Designing a nanobody against a YozE SAM-like domain

The target was a YozE SAM-like domain-containing protein from Chloroflexota, or possibly one domain of it.

Target sequence: MTERADSIMQQTFYQWLTSQTDREDVVGDFAATMQQFEEPQATRKKANAHMKWATWLVDKNATVDVIRAFNLAWREYQMNAELA

Starting nanobody: AVQLQASGGGFVQPGGSLRLSCAASGFTGLITIVGWFRQAPGKEREFVSAINLVRDRTYYADSVKGRFTISRDNSKNTVYLQMNSLRAEDTATYYCAAAELRTGPVSSPEEYSYWGQGTQVTVSS

Co-folded model of the target and the binder:
């Protein structure tokens, strides 16, 4: 019996982020850069998604500036998800 | 590893033109900024120009505005610096450099992670 709630229609971080590419700020620049990659498979599920993203970026040799941009974008993603 | 090769330097008379190329290999997908710097003997390295490859946004030092134009090819593997109306004070070794996503000044050499070998530009009568 599979009374598991269906996944809600919430965007993944990648889906939200790639909708932000027109912004003229550091989040928009990060979004435009990330749009050049396919969504990493490990990040498509919500469980531990922030850590999985951080790990992926570290594996790509992301600079401190890239990690900072990621964390700013993640905070906005969380706020957007809470309001939806 | 990312490697950058600057080329296209040479000897030219004042008022002349040169086009420098910065060819890149070993790319990661995180390189977003390419910059040109120059260094004359006995002087500090100085910013010349930069381009944001994702946004196609360009930046110029005041000393070169209106004379130099930075551009890129469609493959994103080569960035060019067209130098017109050259002056004796443009004589220097020119270096290209690349950086990941940036929130800091494009004019700061310490913000660039990858550097090419230089190409000499000499402007003299």
């Amino acid at each position: 019996m599979t009374e598991r709630a269906d996944s809600i229609m919430q965007q993944t971080f990648y889906q939200w982020l790639t909708s932000q590419t027109d912004r003229e700020d550091v989040v928009g620049d990060f979004a435009a850069t990330m749009q050049q990659f396919e969504e990493p498979q490990a990040t498509r599920k919500k469980a531990n998604a922030h850590m999985k993203w951080a790990t992926w970026l570290v594996d790509k040799n992301a600079t401190v500036d890239v990690i900072r941009a990621f964390n700013l974008a993640w905070r906005e993603y969380q706020m957007n998800a809470e309001l939806a | 590893a990312v490697q950058l090769q600057a080329s296209g330097g040479g000897f030219v008379q004042p008022g002349g033109s040169l086009r420098l190329s910065c060819a890149a290999s070993g790319f990661t997908g995180l390189i977003t900024i390419v910059g040109w710097f120059r260094q004359a003997p006995g002087k500090e390295r100085e910013f010349v120009s930069a381009i944001n490859l994702v946004r196609d946004r360009t930046y110029y030092a005041d000393s070169v505005k209106g004379r130099f134009t930075i551009s890129r090819d469609n493959s994103k593997n080569t960035v060019y610096l067209q130098m017109n109306s050259l002056r004796a004070e443009d004589t220097a070794t020119y270096y290209c450099a690349a950086a990941e996503l940036r929130t800091g000044p494009v004019s700061s050499p310490e913000e660039y992670s990858y550097w090419g070998q230089g190409t000499q530009v000499t402007v003299s009568s």

The site combined helical target residues, including Asp29, Thr33, Lys60 and Val66, with loop residues such as Glu24, Phe37 and Asn61 to Thr63. Numbering runs sequentially along each chain and follows no antibody scheme. Every structure and change in binding was computed, not measured. Each mutant was made from the best design so far, initially a nanobody that could not be placed reliably on the target.

1. For S113E, in CDR3, the predicted verdict on binding was unfavorable. Neither the serine nor the glutamate version had a dependable pose, so contacts could not explain the decline. Ser113 stayed.

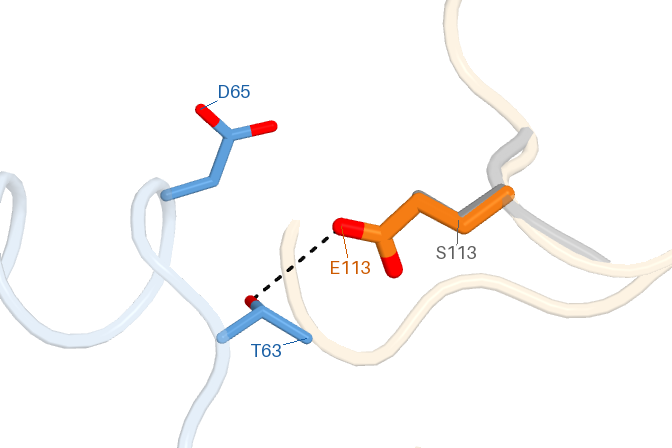
S113E near target Thr63 and Asp65, with the old binder laid onto the new pose, the old side chain gray, the new one orange and target residues blue. Only one of the repeated predictions is pictured each time, with dashes for its possible hydrogen bonds; the text counts only contacts that most of the models share.

2. The E100Q mutant was predicted to associate far more readily than the starting design. A defined pose emerged, in which Gln100 of CDR3 hydrogen-bonded to the backbone of target Asn61 and Thr63 and rested against Ala62, Thr63 and Val66. Glutamine keeps glutamate's reach but is neutral and can donate hydrogen bonds, which probably suited this loop. The substitution was carried forward.

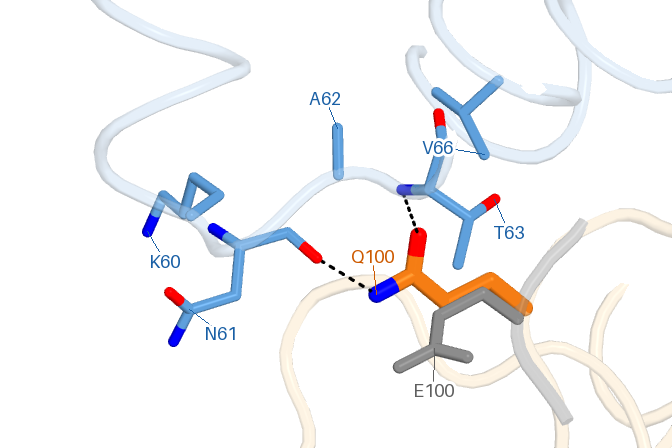
E100Q beside target Asn61, Ala62, Thr63 and Val66.

3. Following G29A and L30F in CDR1 and V54I in CDR2, the nanobody was expected to bind less tightly. Ala29 leaned on target Phe37, which glycine had only grazed. Phe30 added target Thr33, Trp56 and Leu57 to leucine's contacts. However, Ile54 lacked valine's contact with target Gln36, and binder Lys76 lost its hydrogen bond to that residue. No single substitution could be blamed, and none was kept.

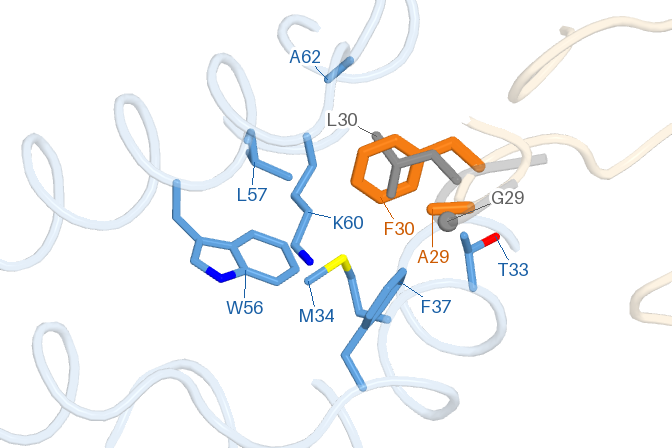
L30F and G29A with target Thr33, Phe37, Trp56, Leu57 and Lys60.

4. With L30G, computed binding deteriorated sharply. Binder Leu30 had nestled against target Phe37, Lys60 and Ala62, whereas the mutant had no reliable pose. Glycine removes the hydrophobic side chain and loosens the backbone, and either effect may have mattered. Leu30 stayed.

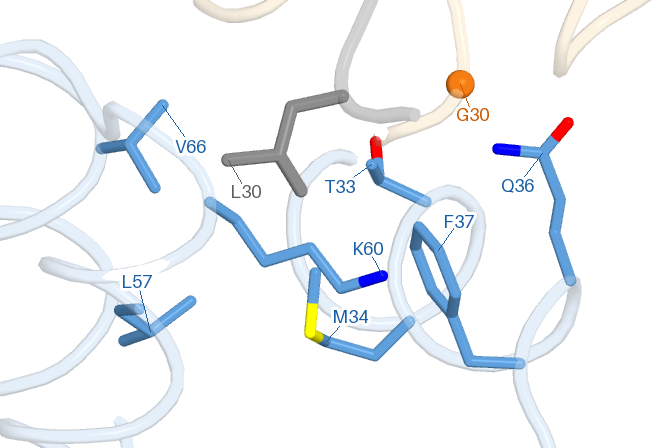
L30G laid onto the earlier design's pose, near target Phe37, Leu57 and Lys60.

5. The modelled interaction between the target and the Q100S mutant suffered badly, and the binder's placement became uncertain. Serine can form hydrogen bonds, but it was probably too short to reach the backbone of target Asn61 and Thr63 as glutamine had. Gln100 was retained.

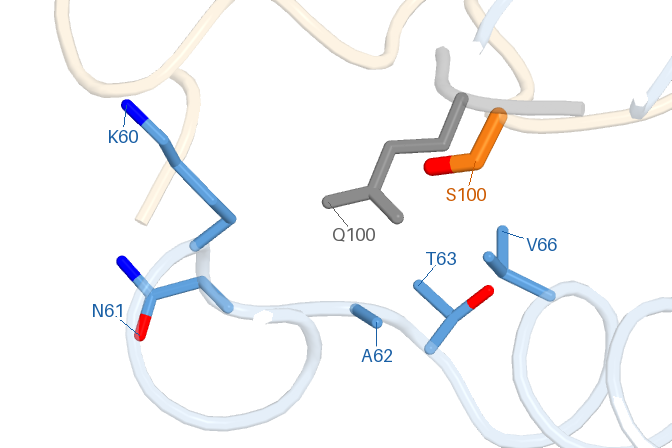
Q100S with target Asn61, Ala62, Thr63 and Val66.

6. For F27W in CDR1 with Q100K and L101Y in CDR3, the predicted verdict was strongly unfavorable. Binder Phe27 had touched target Lys60, Gln100 had held the neighboring loop, and Leu101 had lain against target Val26, Asp29, Phe30 and Ala69. No trustworthy pose remained. Losing the amide or adding bulk could each have contributed, and all three substitutions were dropped.

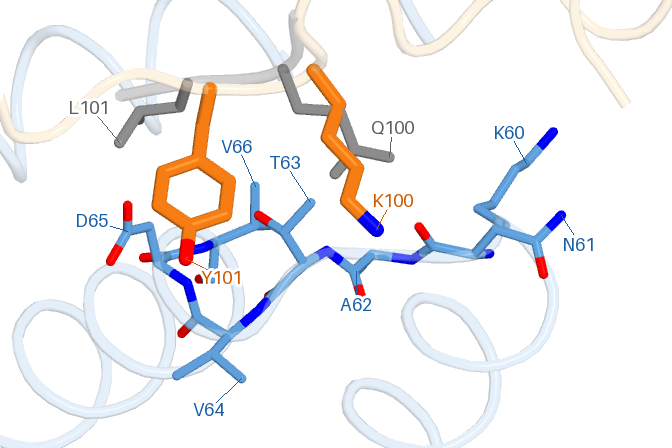
L101Y and Q100K laid onto the earlier design's pose, beside target Lys60 through Val66.

7. The mutant carrying L30F alone was predicted to associate about as readily as the best design so far. The ring kept target Phe37 and Lys60 and exchanged Ala62 for Thr33, Met34 and Val66. Binder Thr28 gained a hydrogen bond to target Asn61, and binder Arg55 met target Asp29, but Lys76 and Leu101 let go of target Gln36 and Val26, respectively. Gains and losses may have cancelled, and Leu30 stayed.

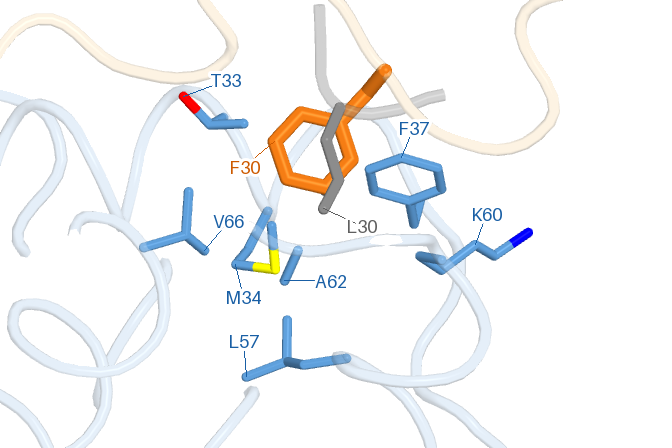
L30F among target Thr33, Met34, Phe37, Lys60 and Val66.

8. Following G29D, the nanobody was expected to bind more tightly. Glycine had only brushed target Gln36 and Phe37, whereas the new aspartate sat against Phe37 and Lys60 and formed a salt bridge with the lysine. Binder Phe27 also gained contact with target Asn61. Pairing opposite charges was the likely benefit, and G29D joined E100Q in the best design so far.

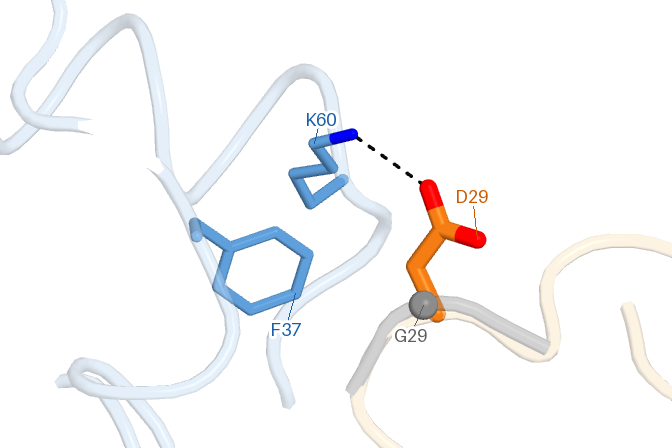
G29D with target Phe37 and Lys60.

9. With L30F on this new background, computed binding deteriorated greatly. Phe30 kept leucine's partners and added target Trp56 and Leu57, but binder Asp29 lost its packing against target Lys60, and binder Val54 left target Gln36. The ring, tolerated beside Gly29, may have interfered with the neighboring aspartate. It was not kept.

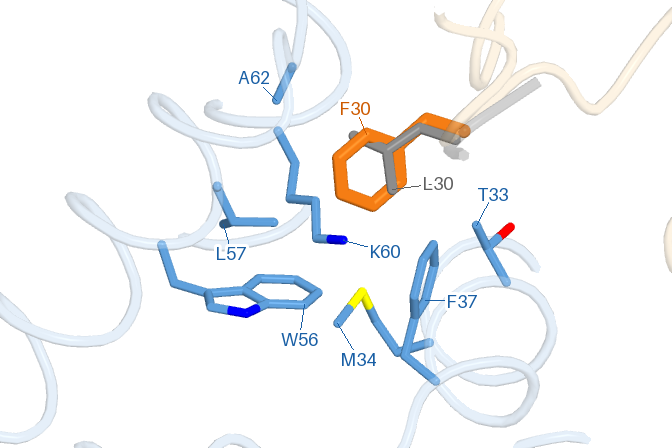
L30F with target Phe37, Trp56, Leu57, Lys60 and Ala62.

10. The modelled interaction with the F27N, L30S and Y114H mutant suffered severely, leaving no credible pose. Binder Phe27 had rested on target Asn61, Leu30 had covered the patch around target Phe37, and Tyr114 of CDR3 had skimmed target Asn61 and Thr63. Losing the leucine echoed L30G, although its share could not be separated here. The set was discarded.

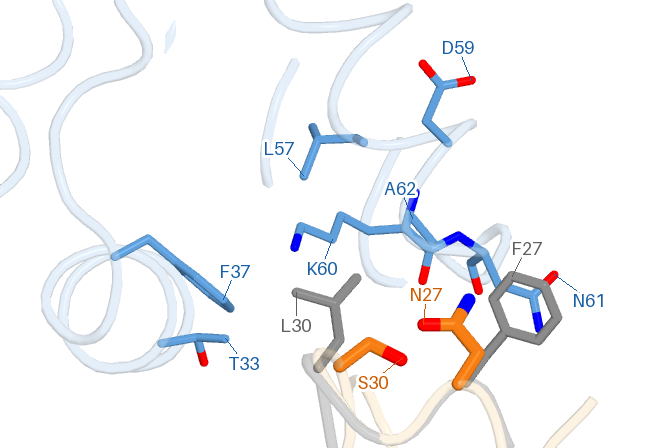
L30S and F27N laid onto the earlier design's pose, near target Phe37, Lys60 and Asn61.

11. For Q100Y, the predicted verdict was heavily unfavorable. Glutamine had hydrogen-bonded to the target loop's backbone and, in this design, to the Thr63 side chain too. With tyrosine, the binder could not be placed with confidence. A bulky ring presumably could not reproduce the amide's geometry, and Gln100 stayed.

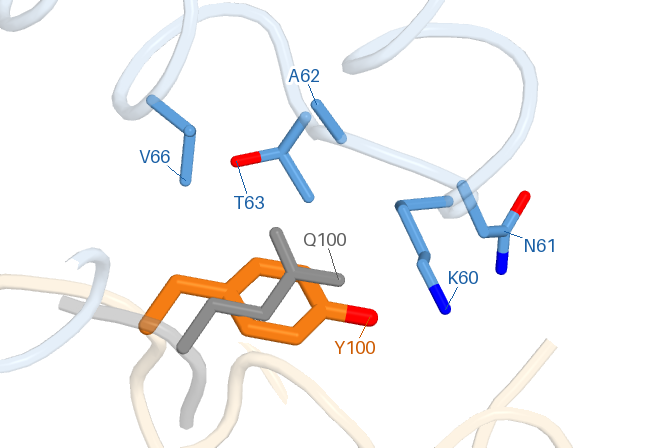
Q100Y beside target Asn61, Ala62, Thr63 and Val66.

12. The L101F mutant was predicted to associate far less readily. Phenylalanine kept leucine's contacts with target Val26, Asp29, Phe30 and Val66 and added Ala69. However, binder Arg102 lost its salt bridge to target Asp29, binder Thr103 left target Asp65, and binder Val54 traded target Gln36 for Thr33. The larger side chain may have displaced its CDR3 neighbors. Leu101 was retained.

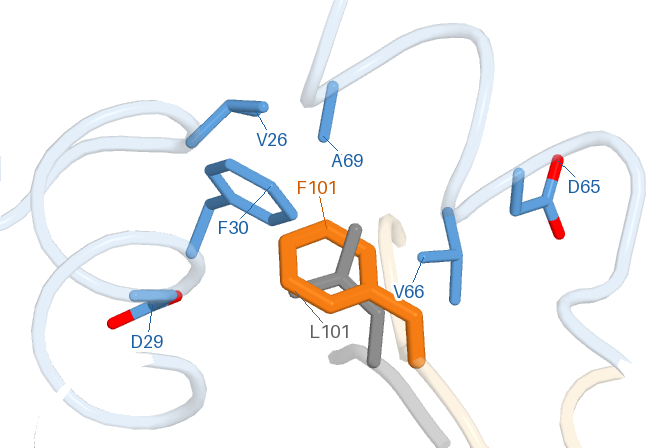
L101F among target Val26, Asp29, Phe30, Val66 and Ala69.

13. Following T32S in CDR1 with R102P and G104D in CDR3, the nanobody was expected to bind more tightly. Ser32 only grazed target Thr33, where threonine had made firmer contact. Pro102 lay against target Asp29 in place of arginine's salt bridge, and position 104 had no steady partner before or after. Binder Val54 gained target Thr33, while Leu101 and Thr103 lost target Val26 and Asp65, respectively. These contacts did not explain the improvement. Proline may have stiffened CDR3, but no substitution was tested alone. All three were carried forward.

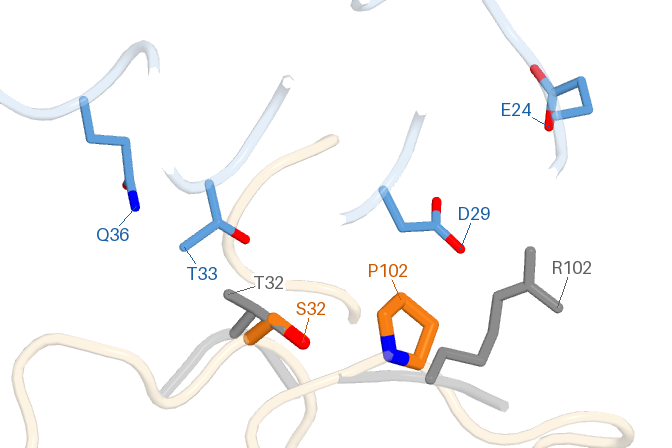
R102P and T32S with target Glu24, Asp29, Thr33 and Gln36.

14. With R55L in CDR2 plus Q100N and P102A, computed binding deteriorated steeply, and no dependable pose survived. Binder Arg55 had hydrogen-bonded to the backbone of target Thr21, Arg23 and Gly28 and formed a salt bridge with target Asp29, which Pro102 also touched. Leucine's side chain cannot make those bonds, asparagine is shorter than glutamine, and alanine is more flexible than proline. Any of these might have mattered, and none was kept.

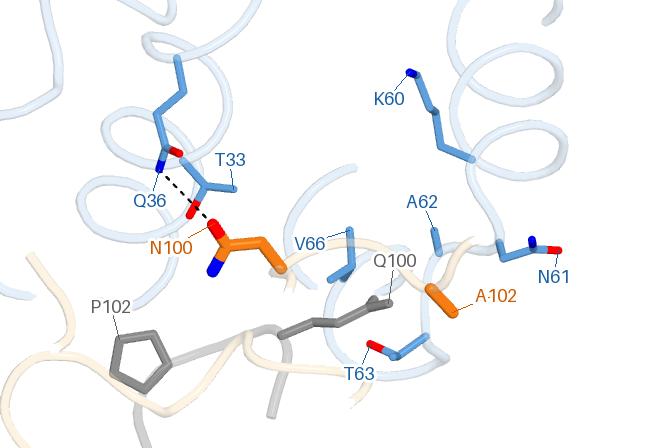
Q100N and P102A with target Thr33, Asn61, Thr63 and Val66.

15. When L30F was made in the design carrying Pro102, the modelled interaction suffered. Phe30 retained target Phe37, Lys60 and Ala62 and added Met34, Trp56 and Leu57, so the contacts offered no clear explanation. Touching more of the target again brought no predicted gain, and Leu30 stayed.

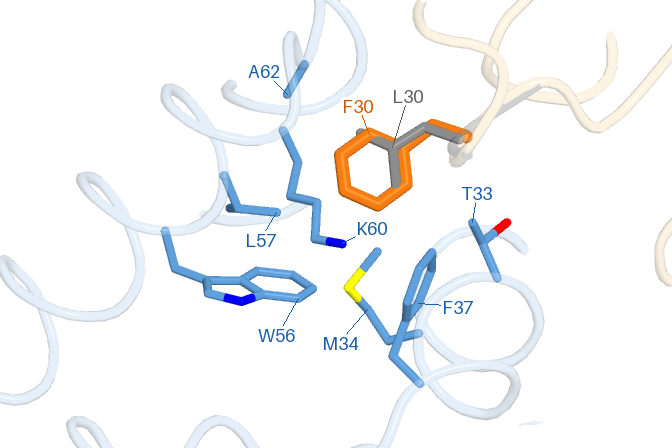
L30F with target Met34, Phe37, Trp56, Leu57 and Lys60.

16. For R55K, L101R and P102N together, the predicted verdict was strongly unfavorable. Lys55 preserved the salt bridge to target Asp29 but lost arginine's hydrogen bonds to the target backbone. Arg101 formed a salt bridge with target Asp65 while giving up Asp29 and Val66, and Asn102 still touched target Asp29. Binder Arg57 also lost its salt bridge to target Glu24. Charge pairing apparently could not replace the lost bonds and packing, though no one substitution was isolated. The set was dropped.

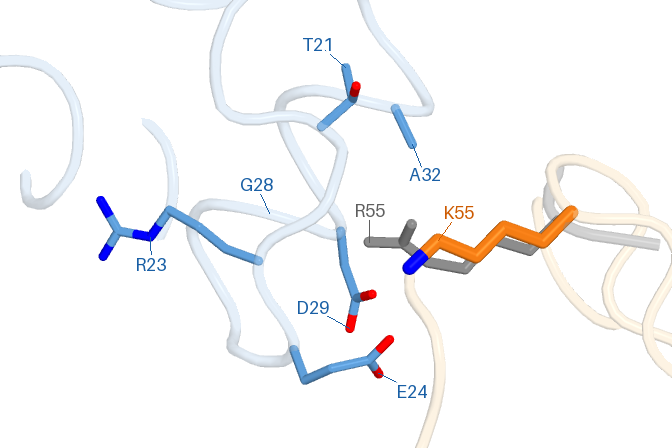
R55K with target Thr21, Arg23, Glu24, Gly28 and Asp29.

The best design overall was mutant 13, which carried G29D, T32S, E100Q, R102P and G104D. It had a confidently modelled interface and was predicted to bind far better than the starting nanobody.

Final sequence: AVQLQASGGGFVQPGGSLRLSCAASGFTDLISIVGWFRQAPGKEREFVSAINLVRDRTYYADSVKGRFTISRDNSKNTVYLQMNSLRAEDTATYYCAAAQLPTDPVSSPEEYSYWGQGTQVTVSS

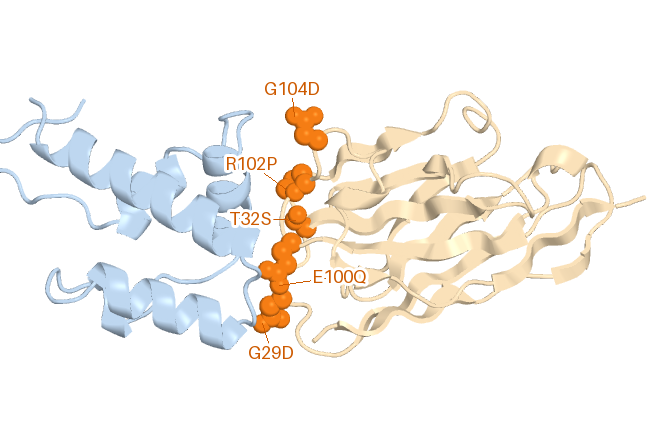
The whole final complex, with the target pale blue, the binder pale orange and side chains that differ from the start as orange spheres.

The predictions favored glutamine at binder position 100, whose neutral amide reached the target's Asn61 to Thr63 loop; glutamate, serine and tyrosine all fared far worse. In CDR1, they favored aspartate at 29, facing target Lys60, and leucine at 30, against target Phe37, Lys60 and Ala62. Leucine also suited position 101, beside target Asp29, Asp65 and Val66.

Arginine at binder position 55, pairing with target Asp29 while bonding to nearby backbone, and proline at 102 were supported only by combined substitutions. Binder Ala1 and Phe27 at target Asn61, Val54 at target Ala32 and Thr33, Arg57 at target Glu24 and Lys76 at target Gln36 completed the interface without individual tests. The predictions argued against replacing Gln100, stripping the side chain from position 30, or enlarging either leucine to phenylalanine, even when the ring touched more of the target.